# Side-chain replacements in a nanobody designed against a flavin reductase-like protein

The target was a bacterial flavin reductase-like domain-containing protein.

Target sequence: MLSETGTQFFGYYPGTVALVTAEHAGVRNVMAAGWHTALSAQPPMYGVLIGRERATHGLVAGSGTFGINFLPASHAKPIQGTGVLSLHDLPQKDKLTRLGLQTLPDAPLALADAYLYYRCRVIQTVPTGDHDLFVGEVLEVRHDPTFYDDRRLFTGEAAVYLGRSSYVKTTQGREIYLPESFD

Starting nanobody, numbered sequentially along its chain: EVQLLESGGGEVQPGGSLRLSCAASGFTFSDYAVSWYRQAPGKQREWVSTIYFTGFTNYAESVKGRFTISRDNAKNTLYLQMSSLRAEDTAVYYCAKAEDNREEIHGPSDFYWGQGTLVTVKP

The two are predicted to dock like this:
Amino acid sequence: MLSETGTQFFGYYPGTVALVTAEHAGVRNVMAAGWHTALSAQPPMYGVLIGRERATHGLVAGSGTFGINFLPASHAKPIQGTGVLSLHDLPQKDKLTRLGLQTLPDAPLALADAYLYYRCRVIQTVPTGDHDLFVGEVLEVRHDPTFYDDRRLFTGEAAVYLGRSSYVKTTQGREIYLPESFD
Amino acid sequence: EVQLLESGGGEVQPGGSLRLSCAASGFTFSDYAVSWYRQAPGKQREWVSTIYFTGFTNYAESVKGRFTISRDNAKNTLYLQMSSLRAEDTAVYYCAKAEDNREEIHGPSDFYWGQGTLVTVKP
């Protein structure tokens, strides 16, 4: 039964977490983003909301480019770390190294442990309260084929964020509903 | 202990200029993004500008082209140069540094705030 609740309730999780990567002025960073979405299939577009106080916001705004990375559930701890450890707590300014994360040699925004990676060019920035929505045109996609079946459906375990540093992982039990299921 | 101390507010005629300063201590100033916010009487506090540790700057649309944020890392000081001031710029201006989020990966962010400095643009 629904009951009246205050507006500061983040029960809209559970949800997946995207890791935003960016590089500008010789500095790179990674940040967990719980607020992200596909925006368009044609042309392909992806969006991410980043708080204006975050170091990664300046890197994305300054470069006009961001990466979107999805890591498996086994990486929930470094996922959380990218969201709560500040780049500014690290005098070498390398959060990726601090969390044991590496990029690909030929794609500096792609995390080596990602099962899915988008490289995005910012085409629009929309202010939304204390965050900005970065609207990205997807220019490059990479995936790890070991995480997908022959129908291109995800077969791994996804990290599902519940809020407040808490994660579960997806489990087995895929269900498929065809039109006749609704008869 | 993080401390932020604003100064430079005052009264000014429309079209005039002021320069605000914020003396910062209790953290490694050069490593952090730092921001200006403002609050007009009876309104919610609103973001004005941020300067990132890389030197990149970002501005609210309402102040873009009129305000310039800068920093002096040797003096641990944040600045806001305001020009072409208008009546709607009348507000208490706050220097802000985000508190590290220890638990939550998204907003809202908590901030350390200064006490504020009043800017009044005369009618």

Every structure, and every judgement of whether a change strengthened, weakened or preserved binding, was computed rather than measured.

## F56R

In the nanobody's CDR2, F56 rested against G58, A61 and G62 of a target helix. As a result of F56R, much of the predicted affinity was lost. The mutant could not be placed reliably on the target. These small helix residues probably offered nothing to compensate a charged side chain, and the starting design was retained.

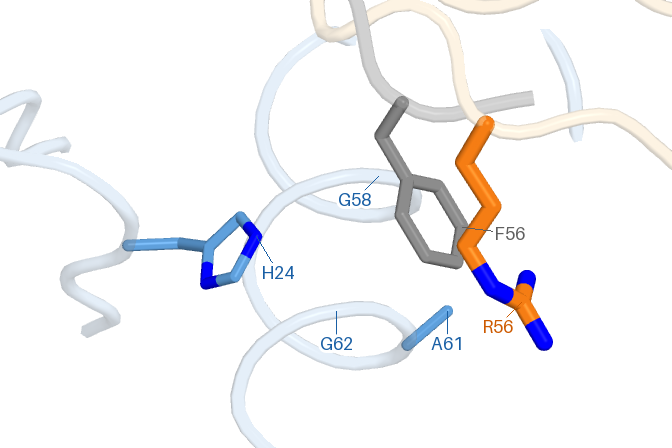
F56R near target H24, G58, A61 and G62, with the old side chain gray, the new one orange and target residues blue. Here and below, any dashes link polar atoms that lie close in one sampled model; the text follows the consensus of the predictions, so the two can differ.

## F56V and H106F

This mutant replaced F56, on the same helix, together with H106 of CDR3, which lay against target Y13 and W35. What the pair produced was tighter predicted binding, and it became the best design so far.

V56 kept the contact with target G62, while F106 reached target F10 and Y161 as well as Y13 and W35. Phenylalanine plausibly suited this aromatic cluster better than the more polar histidine, although the two contributions could not be separated.

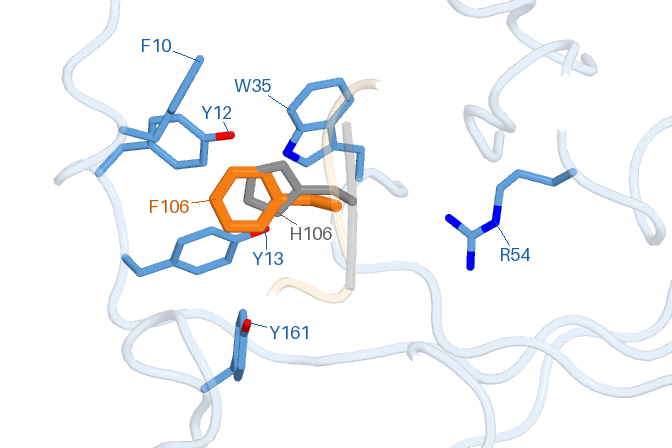
H106F among target F10, Y12, Y13, W35, R54 and Y161.

## E103D

The backbone of E103 in CDR3 formed a hydrogen bond with target Q80. Binding was computed for E103D, which hurt it, and the mutant was set aside. The backbone of D103 bonded to target S165 instead, suggesting that the shorter side chain altered how the loop lay. The exchange alone did not explain the loss.

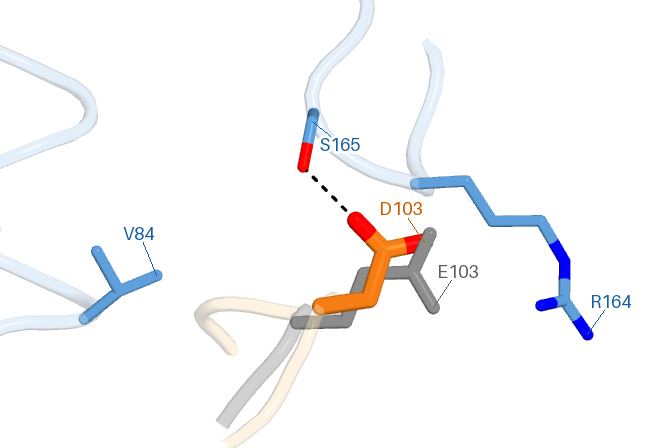
E103D beside target V84, R164 and S165.

## N58V and E103D

Here E103D was combined with a replacement of CDR2 residue N58, which was hydrogen-bonded to target D132. As a result of the two replacements, predicted affinity was gained, and both were carried forward.

V58 only grazed target H57 and A61, as D103 did target R164 and S165. Because E103D alone had hurt the same parent, the gain most likely came from N58V. A compact nonpolar group may have sat more comfortably beside the helix than an amide, even at the cost of a hydrogen bond.

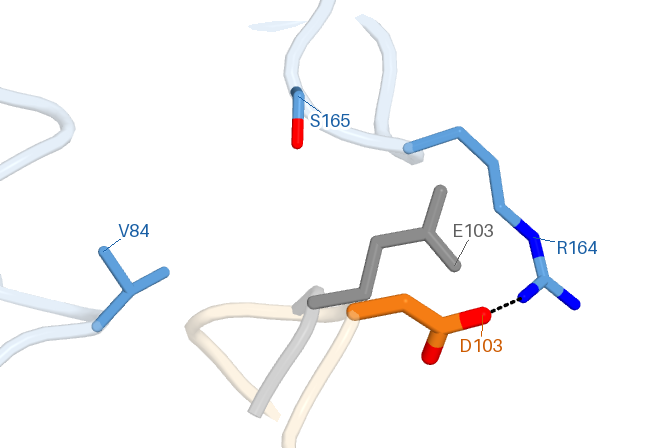
E103D in the double mutant, with target V84, R164 and S165.

## R102D

R102 of CDR3 had no stable contact with the target in the best design so far. What R102D produced was far weaker predicted binding, and arginine was kept.

D102 formed a hydrogen bond with target N29 and a salt bridge with target K95. The nanobody shifted, however, and its A33 and E104 lost their hydrogen bonds to target H88 and R164, respectively. Arginine may have helped maintain an arrangement worth more than the new polar pairs.

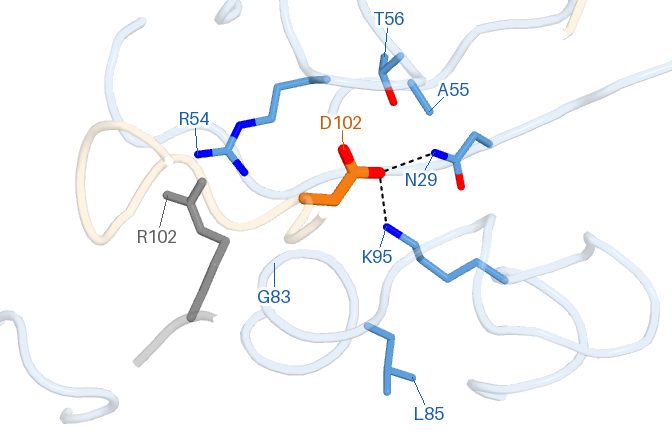
R102D, with the earlier nanobody overlaid on the new pose, near target N29, R54, G83 and K95.

## I105P and F106H

In CDR3, I105 touched target G83, V84 and Y161, and its backbone bonded to target R54. F106 lay against target Y13, V17, A32, A33, G34 and Y161. Binding was modelled for the double replacement, which hurt it, so neither change was kept.

P105 lost the contact with target Y161. H106 gained hydrogen bonds to target Q80 and Y167 but retained packing only with A32 and Y161. Reduced nonpolar contact was a likely cause, though proline could also have constrained the loop.

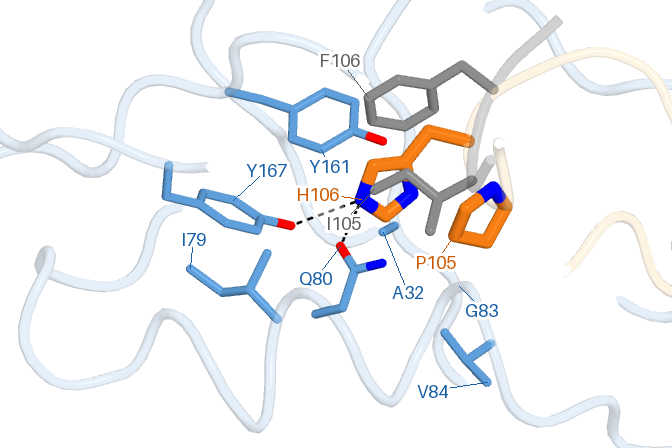
I105P and F106H with target A32, Q80, G83, V84, Y161 and Y167.

## E104Y and F106L

The nanobody's E104 was hydrogen-bonded to target Y161 and the backbone of R164, while F106 occupied the patch around target Y13 and Y161. As a result of E104Y with F106L, predicted affinity was lost, and both were dropped.

Y104 moved to target R54, G83 and S86, adding a backbone hydrogen bond with G83, and L106 touched only target R164. The loop appeared to have rearranged, giving up both the glutamate's bonds and the aromatic packing. Either loss could have mattered.

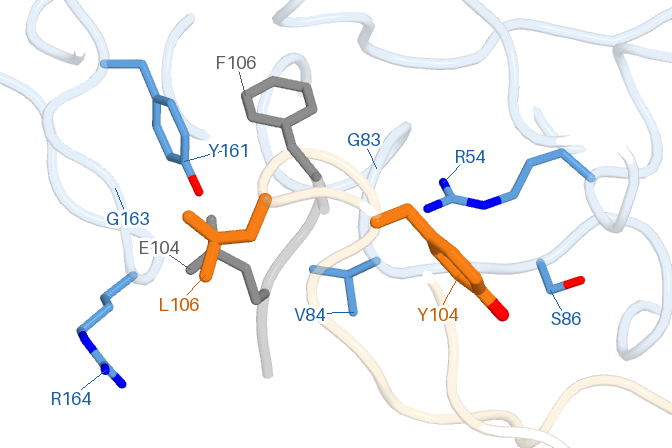
E104Y and F106L, with the earlier nanobody overlaid on the new pose, near target R54, G83, S86, Y161 and R164.

## R102Y

Tyrosine was substituted for the nanobody's R102, which lacked a steady target partner. Binding was computed for R102Y, which hurt it severely, and the replacement was discarded. Y102 merely brushed target G83. The contacts did not account for so large an effect.

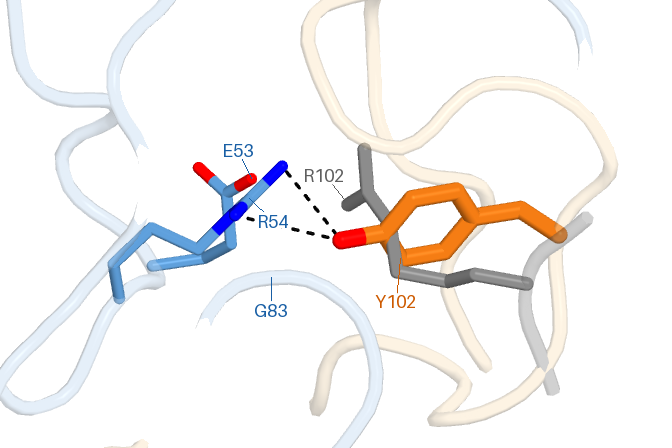
R102Y near target E53, R54 and G83.

## R102G

This mutant removed the side chain of the same unpartnered arginine. What R102G produced was much weaker predicted binding, with no dependable pose, so R102 remained. An acid, an aromatic residue and glycine had all fared badly, which suggested an indirect role for arginine, perhaps in the shape or charge balance of the acidic CDR3.

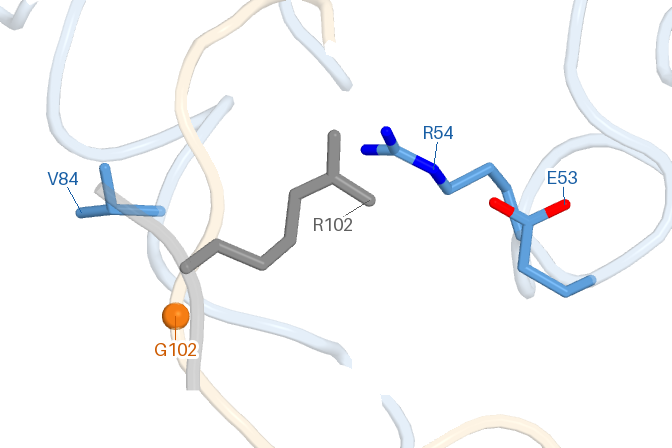
R102G near target E53, R54 and V84.

## E99K

E99, also in CDR3, made no lasting contact with the target. As a result of E99K, predicted affinity was gained, and this mutant became the best design so far.

K99 had no steady partner either, although the backbone of nanobody D31 gained a hydrogen bond to target K93. Direct contacts left the improvement unexplained. Lysine may have eased repulsion in a loop that also carried D100, D103 and E104.

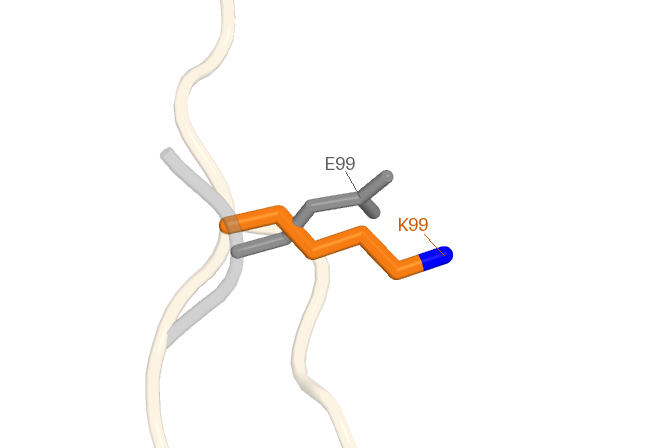
E99K, with no target residue close enough to be drawn.

## Y52D

Y52 of CDR2 lay against target H57 and G58 and formed hydrogen bonds with H57 and the backbone of target R52. What Y52D produced was far weaker predicted binding, and tyrosine stayed. No reliable complex emerged. Aspartate was presumably too short to reach the same partners, and it lacked a ring to cover the helix.

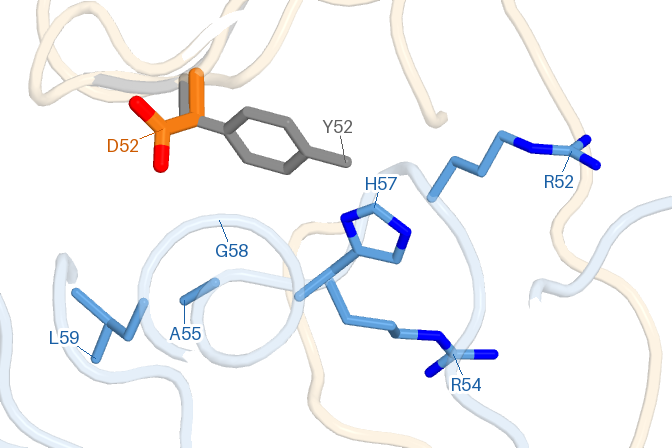
Y52D with target R52, R54, A55, H57, G58 and L59.

## V58M

In the best design so far, V58 rested on target H57. Binding was modelled for V58M, which hurt it, and valine was retained. M58 still touched H57, while nanobody F53 lost its contact with target K93. The longer, more flexible side chain apparently added no useful packing and may have nudged CDR2.

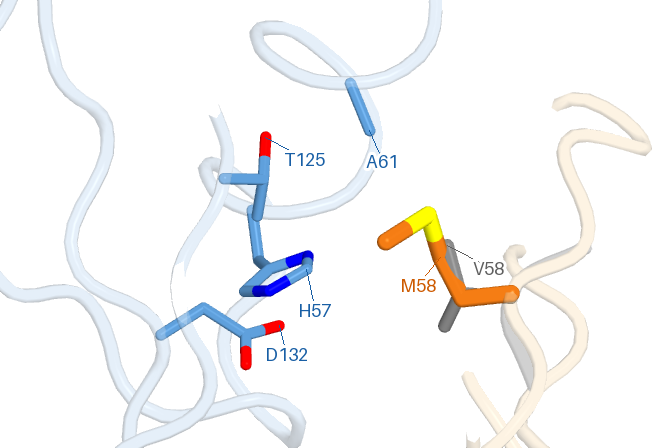
V58M beside target H57, A61, T125 and D132.

## E104L and S109H

Nanobody E104 packed against target Y161 and was hydrogen-bonded to it and to the R164 backbone. S109 touched and bonded to target E53. As a result of the two replacements, predicted affinity was lost, and neither was carried forward.

H109 preserved both interactions with target E53, whereas L104 only leaned on target R164. The missing glutamate hydrogen bonds were the likelier cause, but a cost from the bulkier histidine could not be excluded.

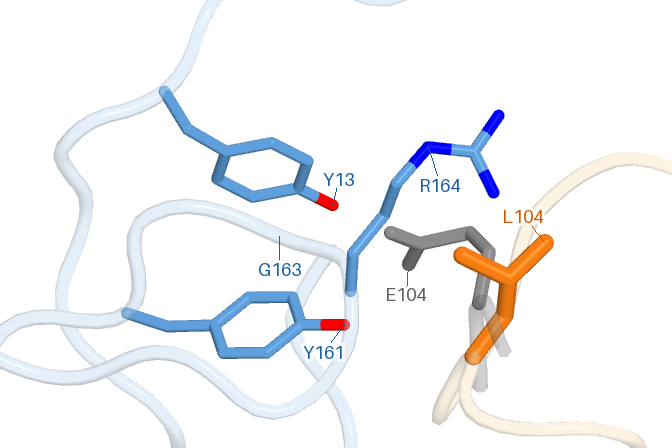
E104L with target Y13, Y161, G163 and R164.

## Y32D and F53S

Y32 of CDR1 lay against target H88 and D89 and was hydrogen-bonded to the latter. F53 of CDR2 covered target V27, L87, H88 and K93. What Y32D with F53S produced was far weaker predicted binding, so both rings were kept.

Each new residue scarcely reached target H88, and the backbone of nanobody A33 lost its bond to that histidine. Removing two rings probably stripped away much of the local packing, and D32 may also have been repelled by target D89.

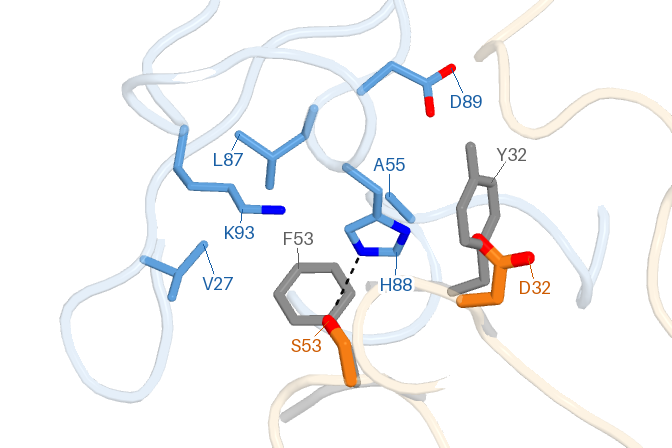
Y32D and F53S with target V27, L87, H88, D89 and K93.

## A33T

A33 of CDR1 met target H88 through a backbone hydrogen bond. Binding was computed for A33T, which helped it, and the mutant became the best design so far.

T33 both packed against and bonded to target H88, and nanobody D100 gained hydrogen bonds to target S86 and H88. A slightly larger, hydroxyl-bearing residue seemed to improve the fit around this histidine, outweighing losses that included the salt bridge from nanobody D31 to target K93.

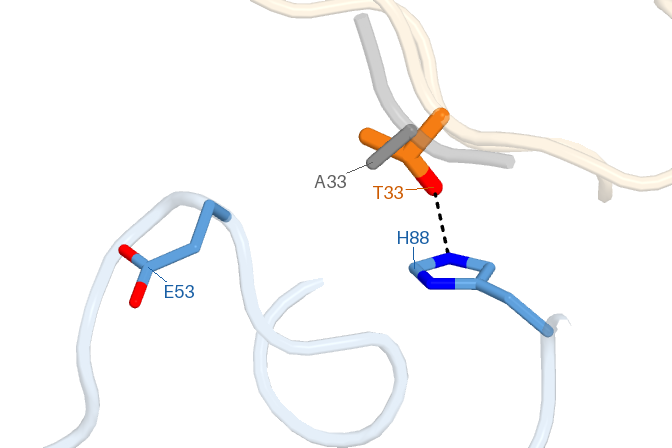
A33T with target E53 and H88.

## T50W

T50 of CDR2 made only glancing contact with target R52. As a result of T50W, a large part of the predicted affinity was lost, and threonine was kept. The mutant had no trustworthy pose, possibly because there was too little room for an indole ring.

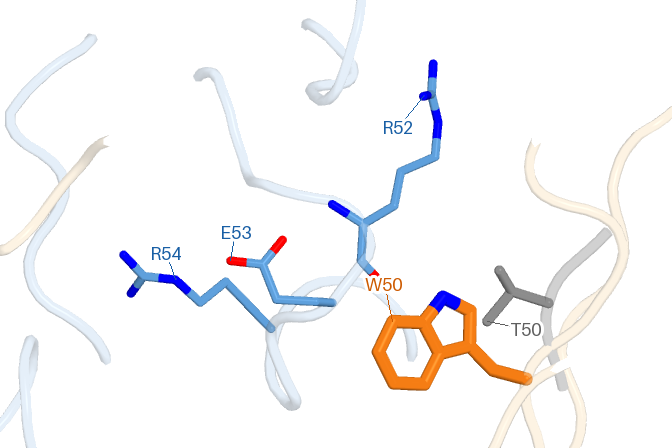
T50W near target R52, E53 and R54.

## The resulting design

The best design overall carried A33T, F56V, N58V, E99K, E103D and H106F. It was predicted to bind far better than the starting nanobody, and its interface was modelled with confidence.

Final sequence: EVQLLESGGGEVQPGGSLRLSCAASGFTFSDYTVSWYRQAPGKQREWVSTIYFTGVTVYAESVKGRFTISRDNAKNTLYLQMSSLRAEDTAVYYCAKAKDNRDEIFGPSDFYWGQGTLVTVKP

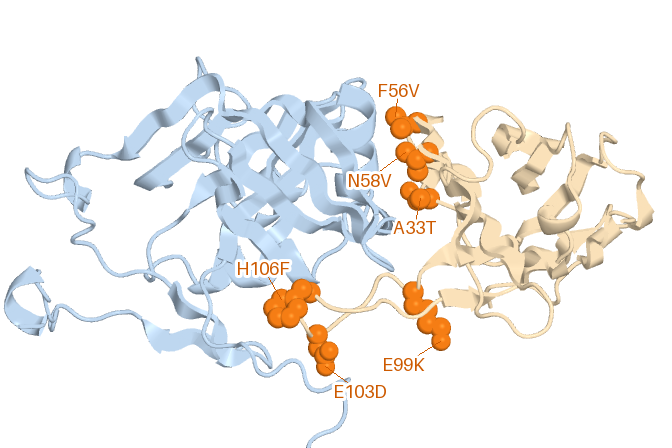
The final complex, with the target pale blue, the nanobody pale orange and side chains that differ from the start as orange spheres.

## What the target asked of a binder

The predictions favored nonpolar packing supported by hydrogen bonds in three regions. Around target H88, they favored aromatic residues at binder positions 32 and 53, tested only together, and threonine at 33. Along the target helix from H57 to G62, they favored tyrosine at binder position 52 and compact nonpolar residues at 56 and 58. At the patch around target Y13, W35 and Y161, the better designs had glutamate at binder position 104, isoleucine at 105 and phenylalanine at 106, although this evidence came entirely from double replacements.

Within CDR3, the predictions also favored lysine at 99 and arginine at 102, for reasons that direct contacts did not reveal. They disfavored every replacement tried for R102, arginine at 56, aspartate at 52, methionine at 58 and tryptophan at 50.